Reading a nanobody interface on an ArsR-family regulator

The surface our binder covers is mostly helical: a short stretch early in the target chain, a later helix that mixes charged and nonpolar side chains, and the loop just beyond it. The target is an ArsR-family DNA-binding transcriptional regulator from Microbacterium, and the binder is a nanobody of 126 residues. Every structure and binding effect here is a model prediction, and none should be taken as an experimental finding.

Target sequence: MTMTQDLAAAVSLFHSLADHSRLSILRRLSAGEARVRDLTDELGLAQSTVSEHVGCLRECGLVVARSEGRQNFYSVSTPEVIDVLEAAERLLAATGFKVDLCKTYGSDAR

Starting nanobody: QVQLVESGGGSVQAGGSLRLSCAASGNTFSLFAMGWFRQAPGKEREGVAALSIRSGYTYYADSVKGRFTVSLDNAKNTVYLQMNSLKPEDTALYYCAALGIIGLILLLRNGEASYWGQGTQVTVSA

Backbone model:
């Protein structure tokens, strides 16, 4: 019971990252702050999609907003976000990207 | 905006060594990683080696492990590829590449770089 509760936040963290568009947004924000318009233009995503995902990422504490006039500039909230994404990349490499071929979670299962 | 300029290519006999350099200029503080790709005639471009600027983590293709070493001179914004024990199979056009976002391993696997150099030829004779 205690171990199950202790893992709940980690499960929520990984769930918040488990989306192609949200990962693309976080990856782009690793290069610097951006407005929603910048993200839509650069990533080829619809404005409503970007606004929704950025809102979720902000709610989860993974991004922050800086107001300047009528515009919001979003950025990664803490360097640990970047560290997690880079560690995940290293894990993919270390395991030969086998998760992508996984029957349950791989690209063909989605 | 970043420009990458490779140098150090040339011809060498099998078993020899070469050292490639890639000097980065422009907004280099935005870079996360630098690496090397190669393309042999009639083949797809493949990742060779890369280095994370943030962590110093290095990654090598299996075909070059133990023979090639990637390193960084931060003061000069220059990444090097030391190529030892060269084989005819290493003959290729070698490209420097850099990322302005995270994705060191994705750079090598997918060839998705923010910036590319012009390439420098390496030719290894039997």
């Amino acid at each position: 019971m205690t171990m199950t509760q202790d893992l709940a936040a980690a499960v929520s963290l990984f769930h918040s990252l488990a989306d192609h568009s949200r990962l693309s947004i976080l990856r782009r924000l690793s290069a610097g702050e951006a407005r929603v318009r910048d993200l839509t233009d650069e990533l080829g995503l619809a404005q409503s999609t970007v606004s929704e995902h950025v809102g979720c990422l902000r709610e989860c504490g993974l991004v922050v907003a800086r107001s300047e006039g009528r515009q919001n500039f979003y950025s990664v909230s803490t360097p640990e976000v970047i560290d997690v994404l880079e560690a995940a990349e290293r894990l993919l490499a270390a395991t030969g990207f086998k998760v992508d071929l996984c029957k349950t979670y791989g690209s063909d299962a989605r | 905006q970043v420009q990458l300029v490779e140098s150090g290519g040339g011809s060498v006999q099998a078993g020899g060594s070469l050292r490639l350099s890639c000097a980065a200029s422009g907004n280099t503080f935005s870079l996360f990683a630098m690496g090397w790709f190669r393309q042999a005639p009639g083949k797809e471009r493949e990742g060779v080696a890369a280095l994370s600027i943030r962590s110093g983590y290095t990654y090598y293709a299996d075909s070059v492990k133990g023979r090639f070493t990637v390193s960084l001179d931060n003061a000069k914004n220059t990444v090097y590829l030391q190529m030892n024990s060269l084989k005819p199979e290493d003959t290729a056009l070698y490209y420097c590449a850099a990322l302005g976002i995270i994705g060191l391993i994705l750079l090598l696997r997918n060839g998705e770089a923010s910036y590319w150099g012009q390439g420098t030829q390496v030719t290894v004779s039997a």

Residues are numbered sequentially along each chain, without an antibody numbering scheme. At the start, the binder's CDR3 loop reaches from target Arg27, Ser30 and Ala31 across to Glu89, Ala93 and Phe97. CDR2 meets target Ile82, Asp83, Glu86 and Arg90, and CDR1 touches Ser30. Each candidate makes its replacements in the best design so far and is compared with it.

1. We begin with Y57N in CDR2 and R109Y in CDR3. Binder Tyr57 packs against target Arg90, and binder Arg109 against target Phe97. Introduced together, the replacements give a predicted affinity that is severely compromised, so the starting design stays. No reliable pose emerges. Both old contacts pair an aromatic ring with arginine, often a favorable match, and losing either might matter.

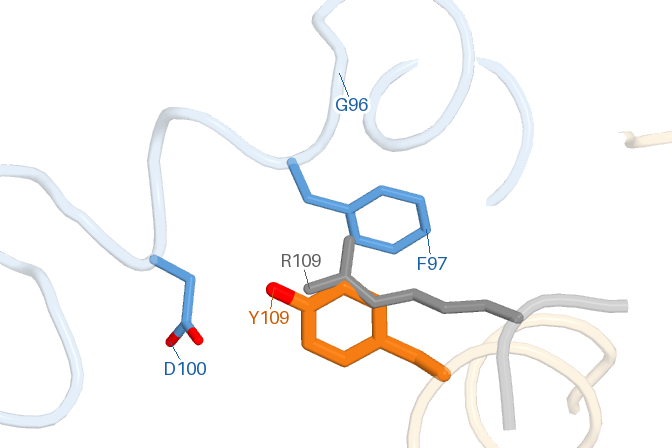
R109Y near target Gly96, Phe97 and Asp100, with the old side chain gray, the new one orange and target residues blue. Each close-up shows one of several predicted models, with close polar atoms joined by dashes; some don't hold up in repeat predictions, and the text doesn't count them.

2. This candidate combines R54D, G100L, I101L and I105K. Binder Arg54 forms salt bridges with target Asp83 and Glu86, Gly100 grazes target Ala31, Ile101 packs on target Arg27 and Ala31, and Ile105 lies against target Glu89, Ala93 and Phe97. Its predicted binding is judged far worse, and it is dropped. The placement is uncertain, but an aspartate facing two acids and a lysine in a partly nonpolar site are both plausible causes.

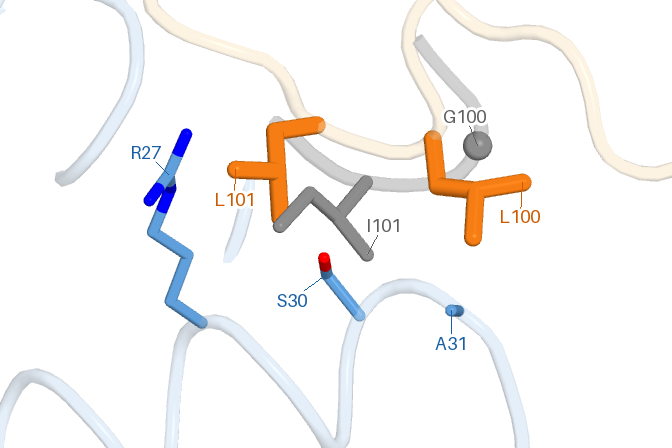
I101L and G100L laid onto the earlier design's pose, beside target Arg27, Ser30 and Ala31.

3. Next come F32Y, G100N, I102V and I105L. Binder Phe32, in CDR1, rests on target Ser30, while Ile102 packs on target Arg27, Ser30, Leu85 and Glu86; Gly100 and Ile105 sit as before. The computed verdict is inconsequential, and the starting design stays. Tyr32 hydrogen-bonds to target Glu86, Val102 stops touching that residue, Leu105 keeps the old contacts and Asn100 adds none. Binder Leu106 loses its backbone hydrogen bond to target Glu89, so gains and losses may cancel.

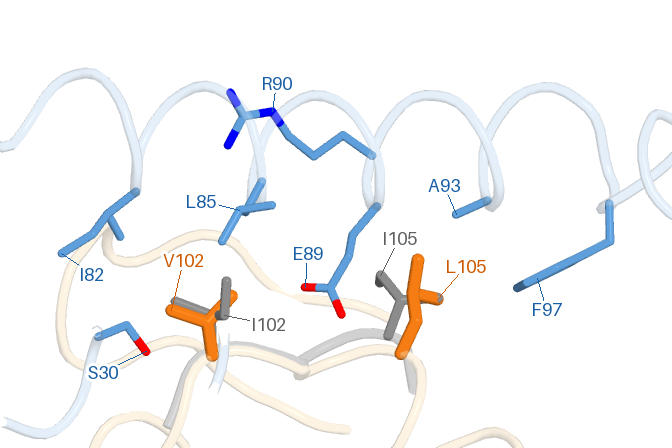
I102V and I105L with target Ser30, Ile82, Leu85, Glu89, Arg90, Ala93 and Phe97.

4. Y57F removes the hydroxyl from the binder ring on target Arg90, and E112H changes a CDR3 glutamate that only brushes target Arg27. Against this target the pair is predicted to be unfavorable, and it is set aside. With no dependable pose, we cannot tell whether the hydroxyl or the acid is missed.

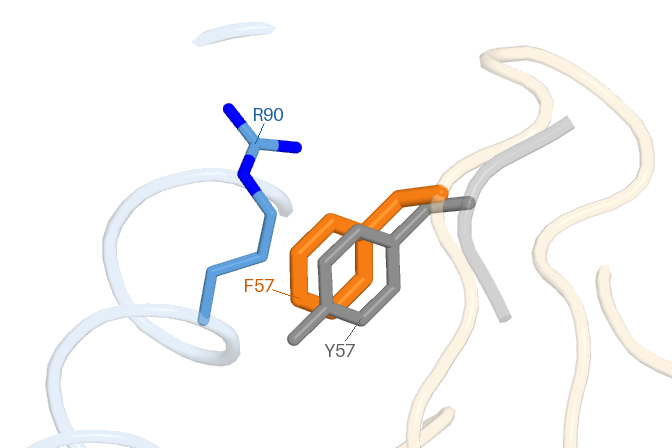
Y57F beside target Arg90.

5. Here F32W and Y57F accompany I102V and I105L. The old binder residues touch target Ser30, Arg90, the patch around Leu85, and Phe97, respectively. The set weakens modelled binding, yields no trustworthy pose and is dropped. Candidate 3 accommodates the same two aliphatic replacements, so suspicion leans toward the bulky tryptophan or Y57F.

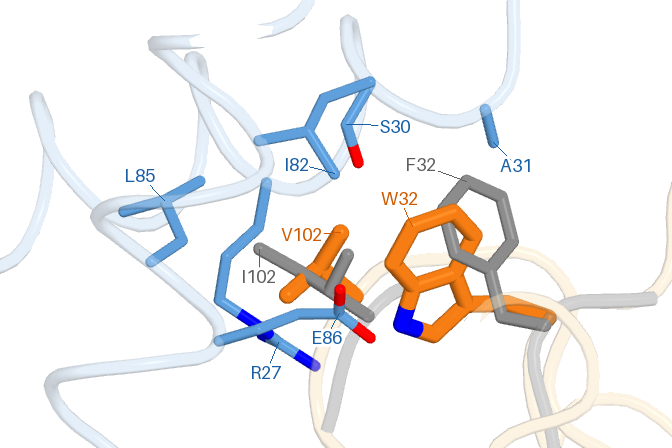
I102V and F32W among target Arg27, Ser30, Ala31, Ile82, Leu85 and Glu86.

6. I102P and L106Y both lie in CDR3. Binder Ile102 makes backbone hydrogen bonds to target Arg27 and Ser30, while Leu106 packs on Arg27 and bonds through its backbone to target Glu89. In predicted binding, the variant is improved, and it becomes the best design so far. Pro102 keeps only the hydrogen bond to Arg27 and packs less widely. Tyr106 lacks the old backbone bond but lies against both Arg27 and Glu89. Binder Gly103 now bonds to Glu89, and Phe32 reaches target Ala31. The broader ring or a stiffer loop could explain the gain.

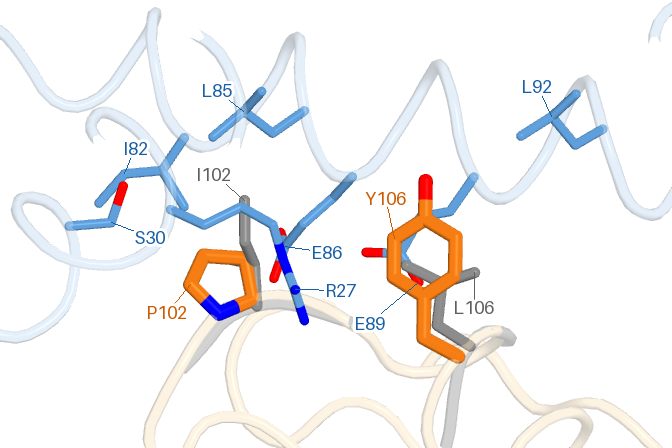
I102P and L106Y with target Arg27, Ser30, Ile82, Leu85, Glu86, Glu89 and Leu92.

7. Now consider G100L, I101K, R109S and E112P. Binder Gly100 skims target Ala31 and Arg109 rests on target Phe97; Ile101 packs on target Arg27, with which Glu112 now forms a salt bridge. Together the replacements leave the predicted affinity badly compromised, and candidate 6 stays. No clear pose is found. Lysine beside Arg27 may be repelled, and serine is probably too short to cover Phe97.

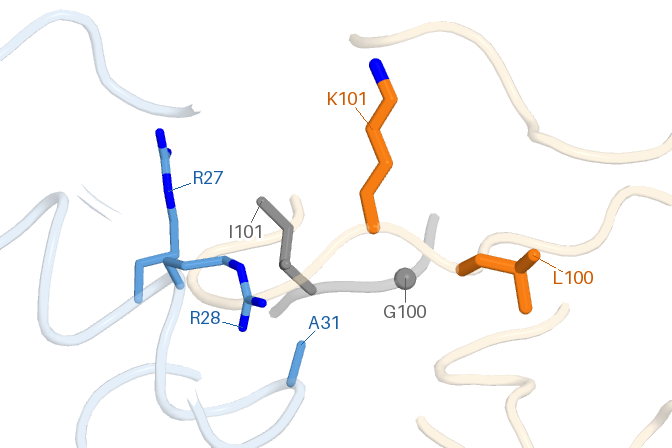
I101K and G100L near target Arg27, Arg28 and Ala31.

8. Y57D and R109F replace the binder residues lying on target Arg90 and Phe97. Set against the best design so far, the variant is predicted to bind far worse and is discarded. An acid near arginine and a ring near phenylalanine sound reasonable, yet no convincing pose results. As in candidate 1, both positions change at once, so their effects cannot be separated.

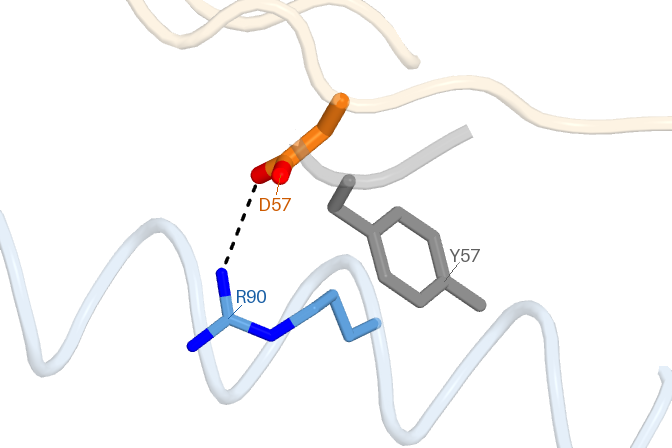
Y57D next to target Arg90.

9. F32S and R54L come next. Binder Phe32 now packs on target Ser30, Ala31 and Ile82, while Arg54 touches Ile82 and pairs with target Asp83 and Glu86. The modelled verdict is strongly detrimental, and neither replacement is kept. The pose is unresolved, but serine offers little packing surface and leucine cannot form salt bridges, so either could contribute.

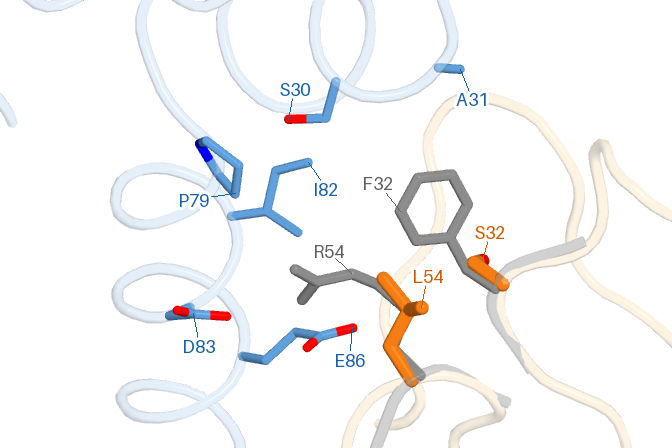
R54L and F32S laid onto the earlier design's pose, near target Ser30, Ala31, Ile82, Asp83 and Glu86.

10. This candidate carries L104Y and E112I. Binder Leu104 meets the target only through a backbone hydrogen bond to Glu89, and Glu112 pairs with target Arg27. The combination is predicted to be favorable and becomes the best design so far. Tyr104 keeps the backbone bond and packs on target Glu89 and Arg90, while Ile112 makes no steady contact. Binder Ser52 gains a hydrogen bond to target Glu86 as Arg54 loses its salt bridge there. Binder Pro102 reaches target Ile82 and Ile105 reaches Arg90, though Tyr106 leaves Arg27. Added packing probably outweighs the lost charge pairs.

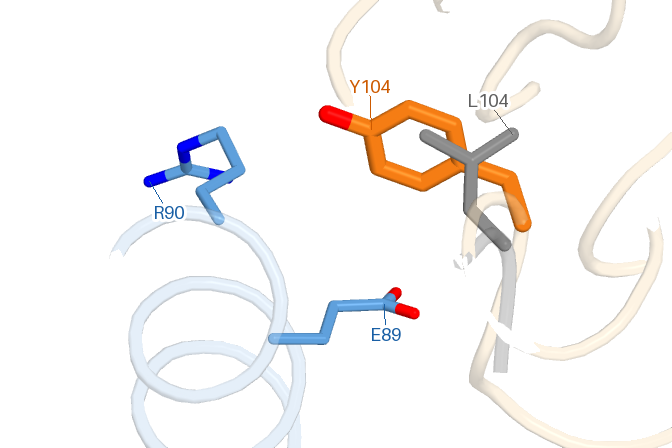
L104Y against target Glu89 and Arg90.

11. P102V and I105L alter two CDR3 residues. Binder Pro102 packs on target Arg27, Ser30 and Ile82, and Ile105 on target Glu89, Arg90 and Ala93. The pair greatly weakens predicted binding, so candidate 10 stays. There is no credible pose to explain this. Val102 and Leu105 are tolerated together in candidate 3, which suggests that their effect depends on the surrounding residues.

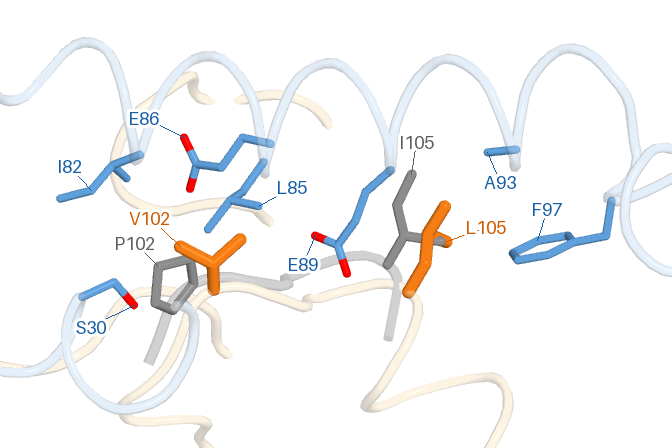
P102V and I105L with target Ser30, Ile82, Leu85, Glu86, Glu89, Ala93 and Phe97.

12. Here we have F32H, G100R, P102V and I112D. Binder Phe32 and Pro102 both pack on target Ser30 and Ile82, Gly100 hardly meets target Ala31, and Ile112 has no steady partner. As for binding, the variant is predicted to be improved, and all four replacements are carried forward. His32 hydrogen-bonds to the Ser30 backbone. Val102 also bonds to Ser30 and extends its packing to target Leu85 and Glu86. Arg100 packs on Ala31, despite the like charge of target Arg28 nearby, and Asp112 stays free. Binder Arg54 and Ser55 gain hydrogen bonds to the target's Pro79 backbone and Glu86, respectively. The fuller interface may explain the gain, but no single replacement can claim it.

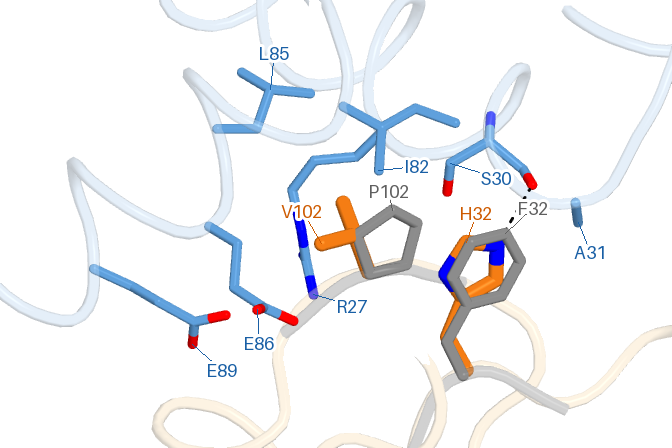
P102V and F32H with target Arg27, Ser30, Ala31, Ile82, Leu85, Glu86 and Glu89.

13. Take S55Y, R100K, V102I and Y106L. Binder Ser55 bonds to target Glu86, Arg100 packs on target Ala31, Val102 spans both helical stretches, and Tyr106 covers target Arg27 and Glu89. The replacements give a sharply compromised affinity in the model, and candidate 12 stays. Tyr55 bonds to target Asp83 instead, and Lys100 scarcely reaches Ala31. Ile102 loses its hydrogen bond to target Ser30 and its packing on Arg27, Leu106 keeps only a backbone bond, and binder His32 leaves target Ile82. Several small losses probably add up.

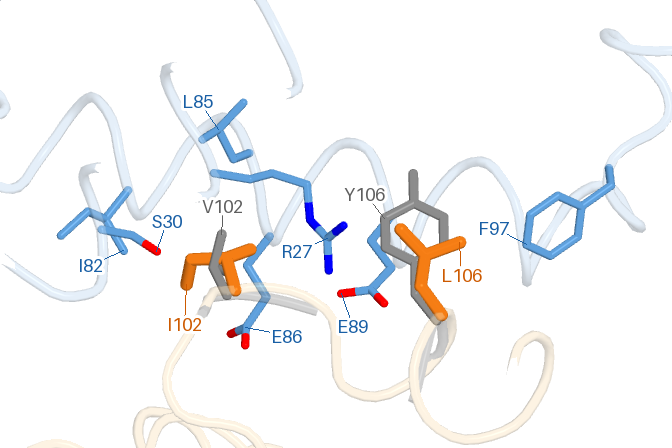
V102I and Y106L with target Arg27, Ser30, Ile82, Leu85, Glu86, Glu89 and Phe97.

14. R100S shortens the binder side chain on target Ala31, and G103T replaces a glycine whose backbone bonds to target Glu89. The variant's predicted binding is judged far worse, and it is dropped. No firm pose is obtained. Branched threonine may disturb a loop shape that glycine allows, although lost packing at position 100 could also contribute.

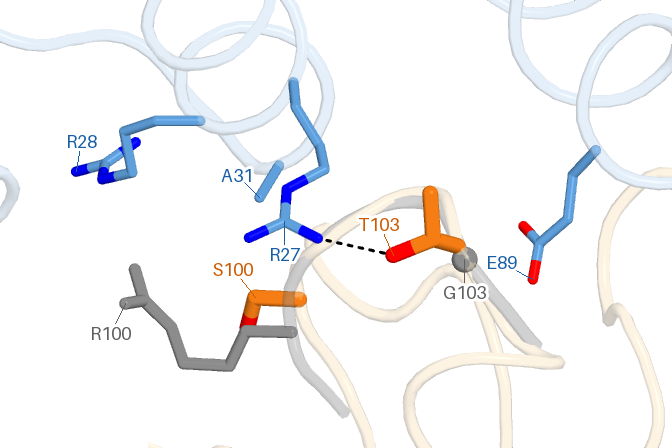
G103T and R100S near target Arg27, Arg28, Ala31 and Glu89.

15. This set is S55N, Y57L, Y59F and R109Y. The old binder residues touch target Glu86, Arg90, Ala93 and Phe97, respectively. The computed verdict is heavily detrimental, so nothing is kept. Each new residue retains its predecessor's partner, so those contacts do not explain the drop. Elsewhere, binder Arg54, Arg100 and Tyr104 lose hold of target Pro79, Ala31 and Glu86, which may reflect a shifted fit.

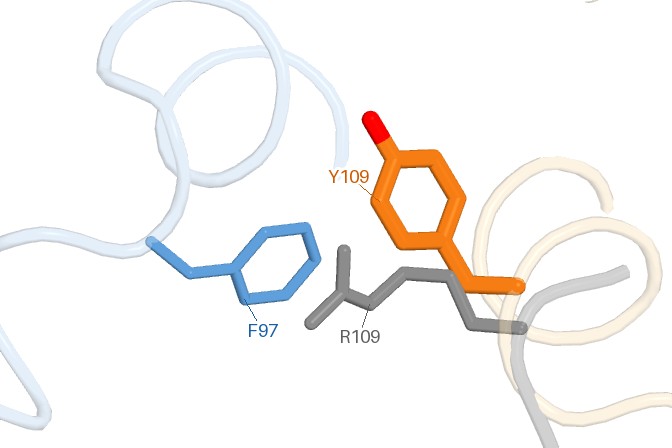
R109Y beside target Phe97.

16. Y57F, R100K, I101E and Y104L are tried together. Binder Tyr57 lies on target Arg90, Arg100 on target Ala31, Ile101 on target Arg27 and Arg28, and Tyr104 on target Glu86, Glu89 and Arg90. The set is predicted to be very unfavorable and is dropped. Without a secure pose, we can only suspect lost packing, which a glutamate near two arginines does not appear to make up for.

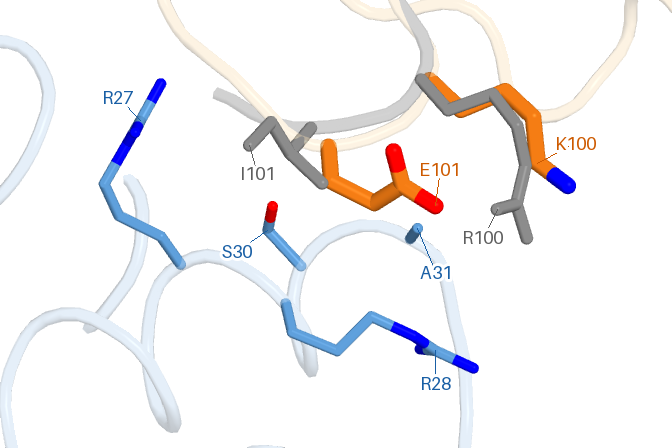
I101E and R100K laid onto the earlier design's pose, beside target Arg27, Arg28, Ser30 and Ala31.

Candidate 12 is the best design overall. It differs from the start by F32H, G100R, I102V, L104Y, L106Y and E112D, and is predicted to bind far better, with moderate confidence in the modelled interface.

Final nanobody: QVQLVESGGGSVQAGGSLRLSCAASGNTFSLHAMGWFRQAPGKEREGVAALSIRSGYTYYADSVKGRFTVSLDNAKNTVYLQMNSLKPEDTALYYCAALRIVGYIYLLRNGDASYWGQGTQVTVSA

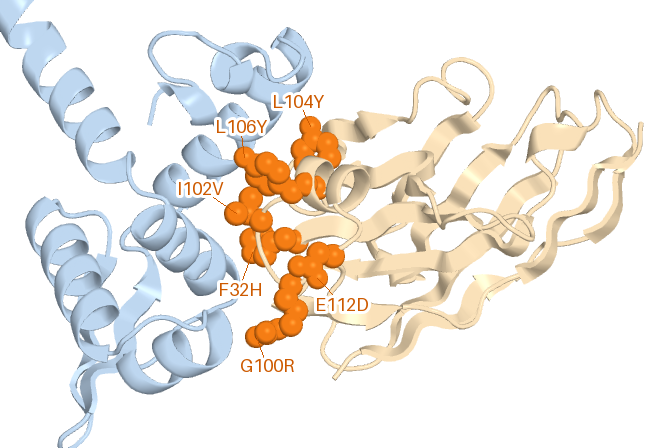
The final complex, with the target pale blue, the binder pale orange and the side chains that differ from the start as orange spheres.

What does this target want? The predictions favor a CDR3 whose backbone hydrogen-bonds to target Arg27 and Ser30 from position 102, and to target Glu89 from positions 103 to 106. Around that backbone they favor isoleucine at 101 and 105, glycine at 103, and tyrosines at 104 and 106 lying against the target's long charged side chains. Position 102 takes a compact nonpolar residue, valine or proline depending on its neighbors. Arginine at 100 covers target Ala31, while 112 needs no steady contact.

Elsewhere in the binder, the predictions favor a ring at 32, best histidine in the final setting, beside target Ser30 and Ile82. They also favor Arg54 facing target Asp83, serines at 52 and 55 bonding to target Glu86, Tyr57 on target Arg90, and Arg109 on target Phe97. Every candidate that replaces binder Arg54, Tyr57, Ile101 or Arg109 fares worse, so the predictions argue against changing them, especially by reversing the charge at 54 or adding one at 101. Since replacements always come in groups, these preferences remain inferences.